The target was a lipid-binding hydrolase from Mucilaginibacter.

Target sequence: MKNLKMTALLAFSILIITSCTKESPVCCALPYSPYISADKNGDNWHAVAAGLSISNDSLAIRGAQTEEQLIMRIKFNGTGHYDLQNKATFFTTVGQDVVTSEYGTDATAVNSLDITEYNAADNIIVGTYNLSLKKDSHYPNEAYPVSMKFVNGKFSVKLPK

Starting binder sequence: QPIHLPRPGFFEQIAQLENNSDLSSEELIELLKQIFRQRAEDRVRERARQQGLSPEEEEQARQQIRQRLGDIFEKRYGEPLW

The predicted pose of the binder on its target:
């Protein structure tokens, strides 16, 4: 009789222990990281992305790496298609200081951006872009190509507060 | 002999500031305006010293430098610098 009571007490203690702790793996959410990438003149290209300043709902999507800067400016209005004619510029630098070439949109080609996702809760946009840019004639240095094409462009940035 | 440390380039400084998510757009833009305006004056002073510019040449350089930085700023932030 005493052994049965001890067995029941141990079983009850085991049940209490297992009932008091439910541990499952917690899947940690990866931190958001903005990005911008493309195939630039046939080479894989990526840069540090940021969403900048909304003036009259104007949003800049900026890619910056060591000696290269890309700026695409849109009037933000949610998901959809955006024309980038006269609203995209790419420039190169030396020492991240002196501009060595500058590119603007080629009016004879398609320059556009699509916002494919808009997470309003986190102010995150996701999209794609394609650019065909031509070098400003004030930069004749042949070390810099005459055209700059970004194909299969992809980006995600936060909207500025 | 003094140790020469590389200065961060202007666009490096700008990008580092832009990547700081702690600033509001208003705070960021006002700080960037100050930096761009100081850059313009620094470039005028440097050019005038190095090239021995006359007062007329210095004023012409100031207008060109201000226009250039103003164009960069407006394309980048959608606001006038000047």

All structures and outcomes described here were computed, and none was confirmed by experiment.

## Variant 1: K75D

K75D replaced a lysine in the binder's third helix that formed a salt bridge with target E102. According to the model, it probably impaired recognition of the target. The aspartate's backbone hydrogen-bonded to target R73, but its negative charge lay near E102, presumably turning attraction into repulsion.

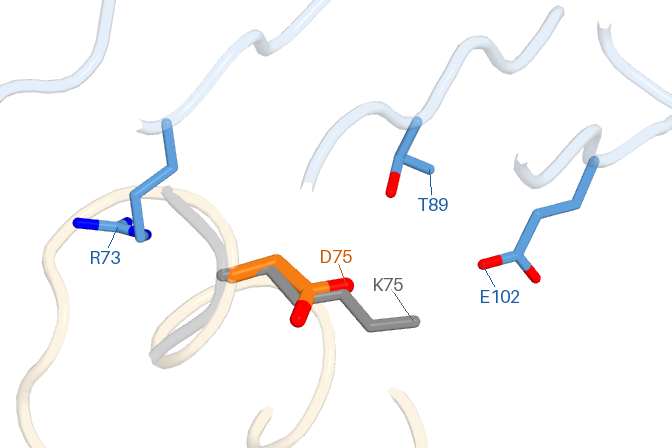
K75D beside target R73, T89 and E102, with the old side chain in gray, the new one in orange and target residues in blue. Only one of the repeated predictions is pictured each time, with dashes for its possible hydrogen bonds; only those that persist from model to model count as bonds in the text.

## Variant 2: K75Q

K75Q exchanged the same lysine, the partner of target E102, for a neutral residue. Predicted binding worsened. Glutamine rested against target T89 and made a backbone hydrogen bond to R73. Since no repulsion was introduced, the lost salt bridge was the likely cost common to both mutations.

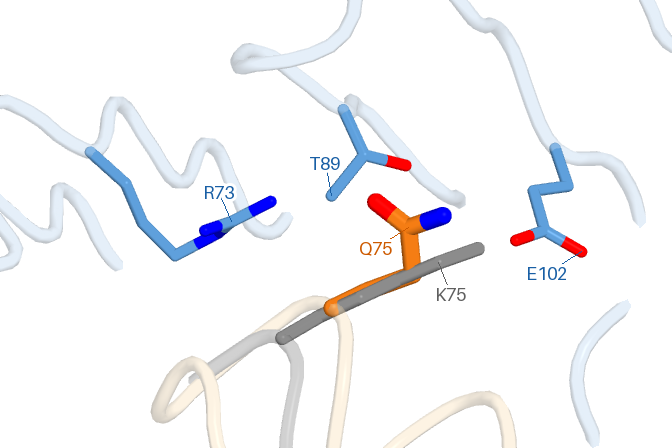
K75Q with target R73, T89 and E102.

## Variant 3: R39F

R39, in the binder's second helix, formed a salt bridge with target D97 and hydrogen-bonded to its backbone. Once R39F was introduced, the modelled interaction weakened sharply. Phenylalanine, able to make neither bond, only grazed D97, suggesting that this binding arrangement relied on a polar link there.

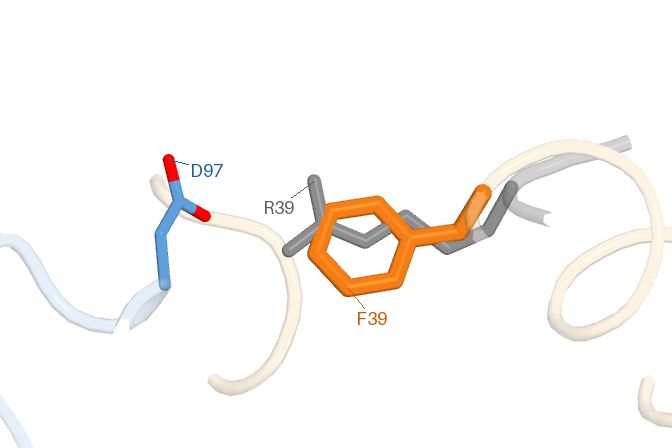
R39F with target D97.

## Variant 4: N19E

N19, in the binder's first helix, hydrogen-bonded to target R62. For N19E, binding was expected to stay level with the starting design. Glutamate formed a salt bridge with R62 and touched target V48, but binder F10 and R39 lost hydrogen bonds to target D97, which may have offset the gain.

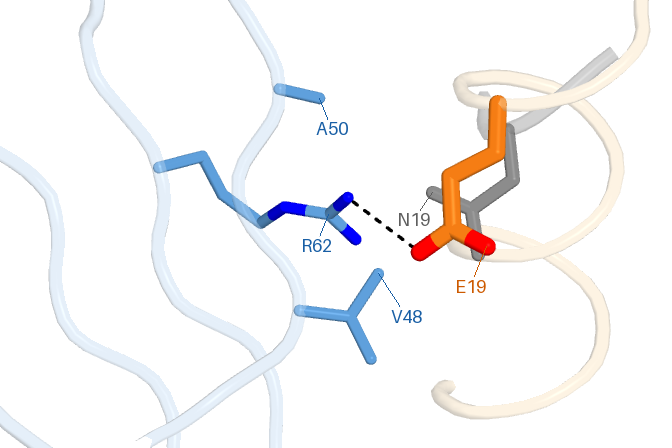
N19E with target V48, A50 and R62.

## Variant 5: G9E

G9, in the loop before the binder's first helix, lay in marginal contact with target G95, Q96 and D97. The G9E variant was predicted to bind less avidly than the starting design. The glutamate leaned on Q96, while binder E12 lost its hold on that residue and F10 lost its bond to D97. A larger, acidic side chain may have fitted poorly beside this acidic target loop.

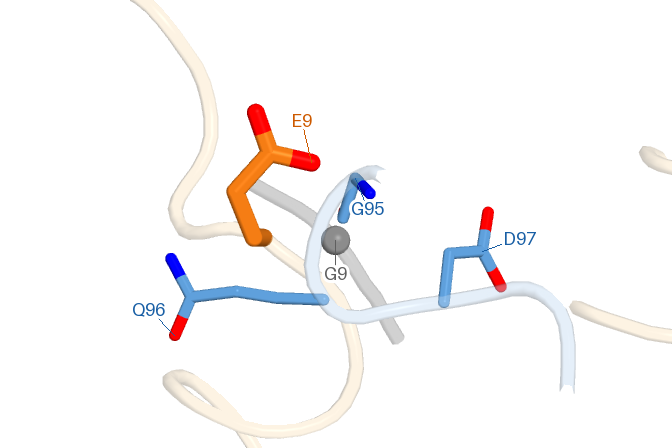
G9E with target G95, Q96 and D97.

## Variant 6: R68N

R68, in the binder's third helix, formed a salt bridge with target E102 and a hydrogen bond with Y139. With R68N, predicted binding came out stronger, and this variant became the best design so far.

Asparagine only brushed target D97 and V98, but the binder settled into a different position. Binder F11 left target F91 and met Q69, E12 reached target V48, and F10 exchanged its backbone-to-backbone bond with target Q96 for another hydrogen bond to that residue. The benefit probably came from this repositioning, which the long arginine may have prevented.

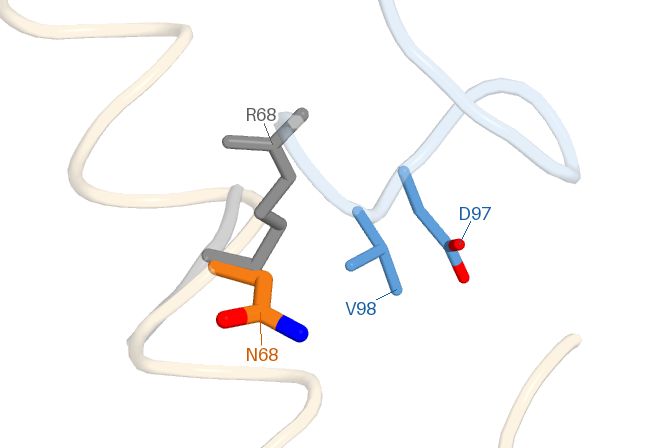
R68N with target D97 and V98, the old binder superimposed on the new pose.

## Variant 7: E12Q

In the R68N design, E12 of the first helix lay against target V48 and Q65 and hydrogen-bonded to T66. The model indicated that E12Q probably impaired recognition severely. Glutamine bonded to the backbone of Q65 and touched Q96, and the binder moved, restoring the original contacts of F11 with target F91 and T93. The carboxylate, a strong hydrogen-bond acceptor, may have secured the newer arrangement through T66.

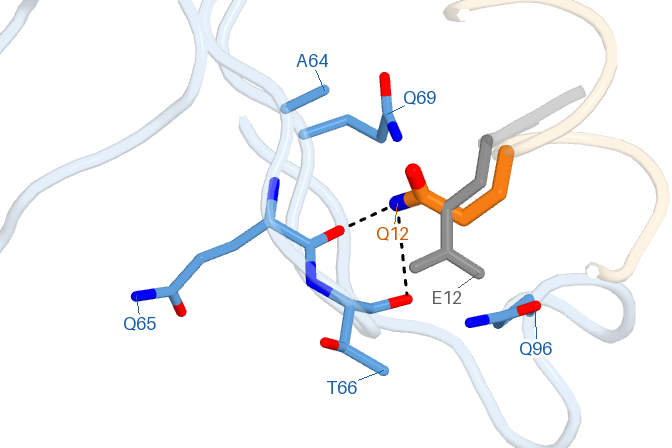
E12Q with target Q65, T66 and Q96, the old binder superimposed on the new pose.

## Variant 8: E18Q

E18, also in the binder's first helix, touched target A50 and formed a salt bridge with R62. With E18Q, the computed verdict was much poorer binding than for the best design so far. Glutamine contacted A50 and L52 and hydrogen-bonded to R62, yet the binder shifted and its E12 left target V48 and Q65. A neutral hydrogen bond apparently could not replace the charge pair.

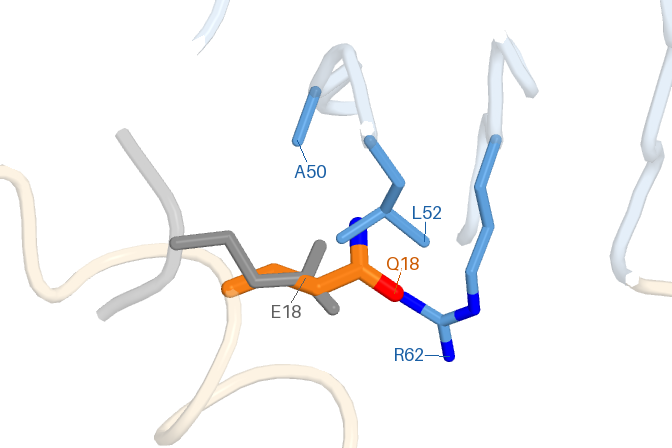
E18Q with target A50, L52 and R62.

## Variant 9: E18V

E18V put a small hydrophobic residue in place of the same partner of target R62. Once it was introduced, the predicted interaction weakened. Valine sat against target A50 and L52, but the salt bridge was gone and the binder moved much as before. Both mutations pointed to a need for negative charge, although the contacts did not clearly explain why valine cost less.

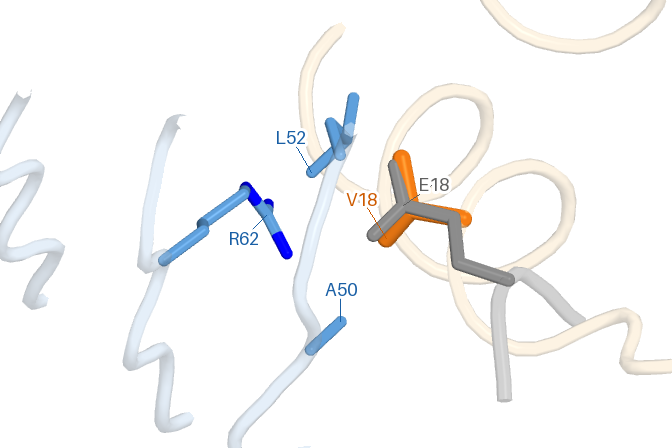
E18V with target A50, L52 and R62.

## Variant 10: N19R

In the R68N design, binder N19 nestled against target P34 and A50 and hydrogen-bonded to the backbone of A49. For N19R, binding was expected to fall far below that of the best design so far. Arginine touched only target V48, and the binder was again displaced. Given the earlier tolerance of glutamate, the likely problems were greater bulk and a positive charge near target R62.

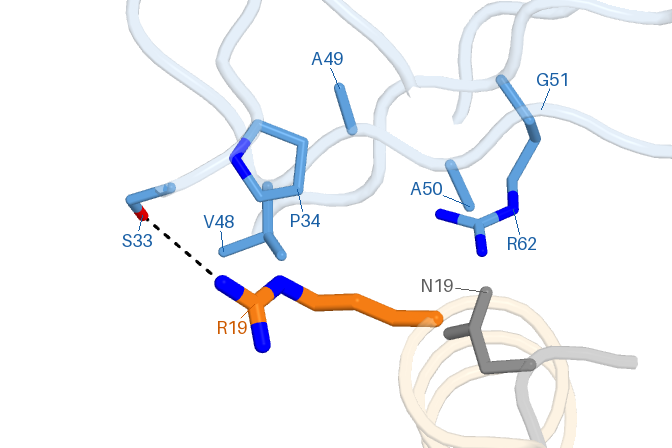
N19R with target P34, V48, A49, A50 and R62.

## Variant 11: R76I

R76, in the binder's third helix, hydrogen-bonded to target Q69 and lay against R62, bringing like charges together. The R76I variant was predicted to bind more avidly, and R68N+R76I became the best design so far. Isoleucine contacted target R62 and F91. Relief of the repulsion, together with hydrophobic contact against the aromatic ring, probably outweighed the lost hydrogen bond.

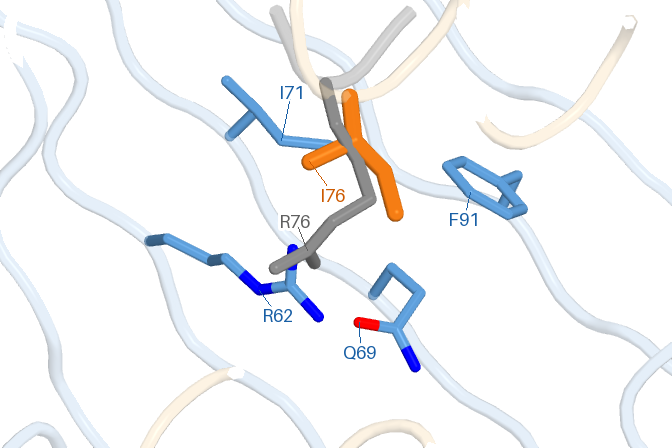
R76I with target R62, Q69, I71 and F91.

## Variant 12: L5R

L5, in the binder's N-terminal loop, had no persistent contact with the target. With L5R, computed binding came out about equal to that of R68N+R76I. Arginine found no lasting partner either, consistent with a position outside the interface.

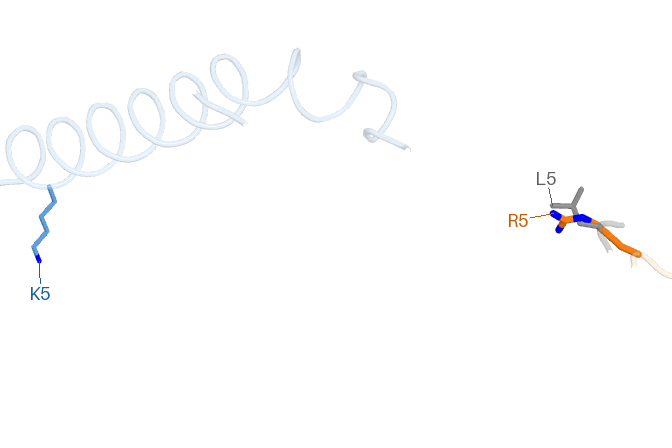
L5R with target K5.

## Variant 13: R39A

In the best design so far, binder R39 hydrogen-bonded to the backbone of target Q96 and no longer paired with D97. According to the model, R39A probably left recognition intact. Alanine made no lasting contact, but binder R43 took over the bond to Q96, and R47 replaced R43 as the partner of D97. These neighbouring arginines seemed to compensate, in contrast to the large loss with R39F in the starting arrangement.

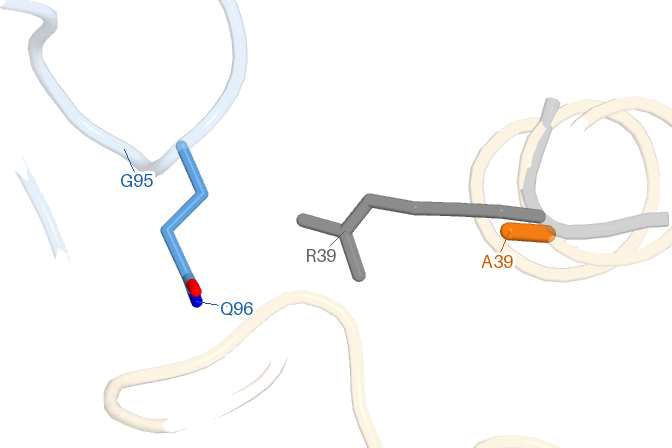
R39A with target G95 and Q96.

## Variant 14: D22E

D22, in the loop between the binder's first and second helices, formed a salt bridge with target K161. With D22E, the predicted verdict was steady binding. The longer glutamate made only fleeting contact with K161, suggesting that this salt bridge to the end of the target chain contributed little.

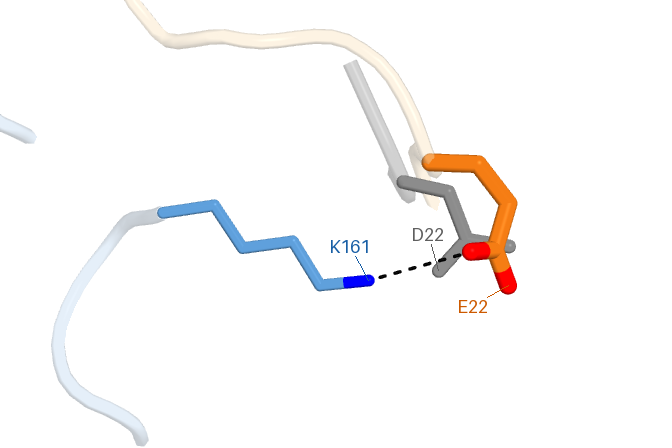
D22E with target K161.

## Variant 15: R39Y

R39Y substituted tyrosine for the binder arginine bonded to the backbone of target Q96. Once it was introduced, the modelled interaction persisted essentially unaltered. Tyrosine kept the hydrogen bond, presumably through its hydroxyl group. Since alanine had also been tolerated, the position appeared permissive in this arrangement.

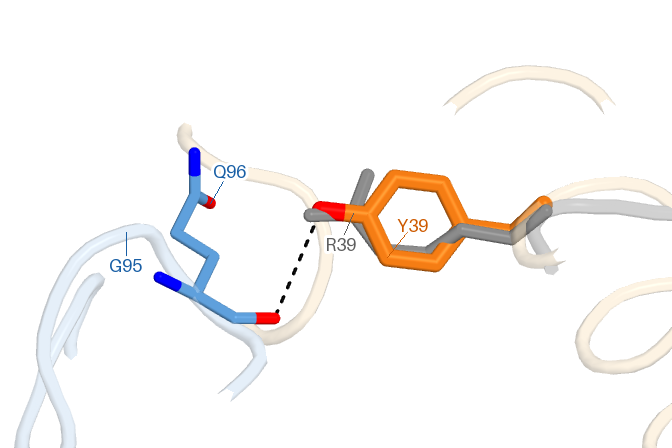
R39Y with target G95 and Q96.

## Variant 16: L5I

L5I exchanged the binder's loop leucine, which lacked a regular target partner, for its isomer. Binding was expected to stay level with the best design so far. Isoleucine likewise stayed clear of the target, which probably explained the lack of effect.

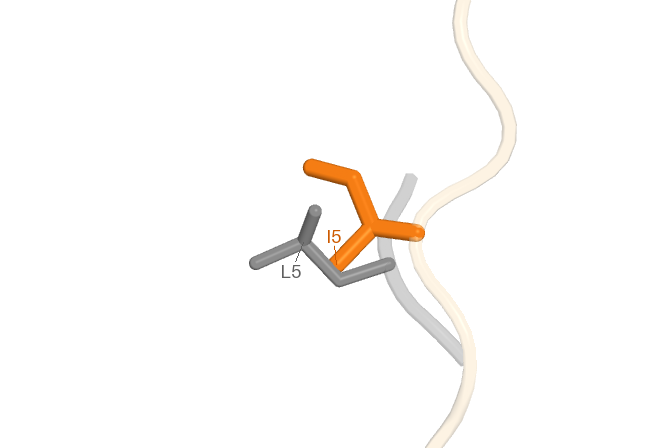
L5I, with the old binder superimposed on the new pose and no target residue close enough to be drawn.

## Preferences of the target

The best design overall was R68N+R76I. It was predicted to bind far better than the starting design, and its interface was modelled with confidence.

Final binder sequence: QPIHLPRPGFFEQIAQLENNSDLSSEELIELLKQIFRQRAEDRVRERARQQGLSPEEEEQARQQIRQNLGDIFEKIYGEPLW

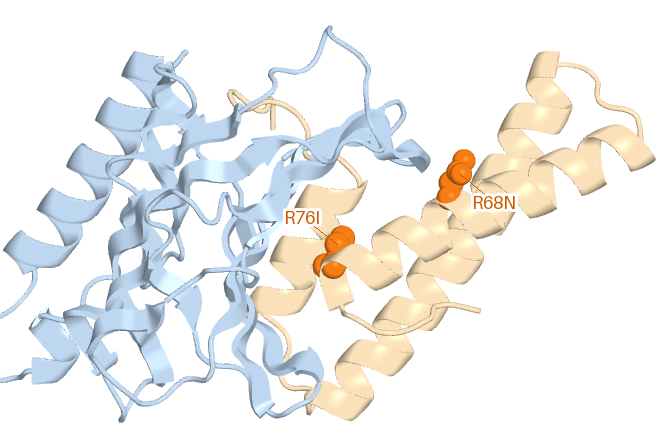
The final complex, with the target in pale blue, the binder in pale orange and the side chains at 68 and 76 as orange spheres.

The predictions favored a binder that complemented target R62, with glutamate at binder position 18 to pair with it and uncharged, hydrophobic isoleucine at 76 against R62 and F91. They also favored glutamate at binder position 12 for target T66, a compact polar residue at 19 against P34 and A50, and lysine at 75 for E102, although the last was tested only in the starting design. At 68, short, neutral asparagine was preferred to arginine, apparently because it let the binder reposition.

Binder F10, F11, I72 and Y77 lined the target's surface around Q96, F91 and L52, and S25 bonded to K161, but none was varied. Positions 5 and 22 tolerated the mutations tried, as did 39 in the final arrangement. The predictions argued against added positive charge near target R62, removal of the charges at binder positions 12, 18 and 75, and, in the starting arrangement, glutamate at 9 or phenylalanine at 39.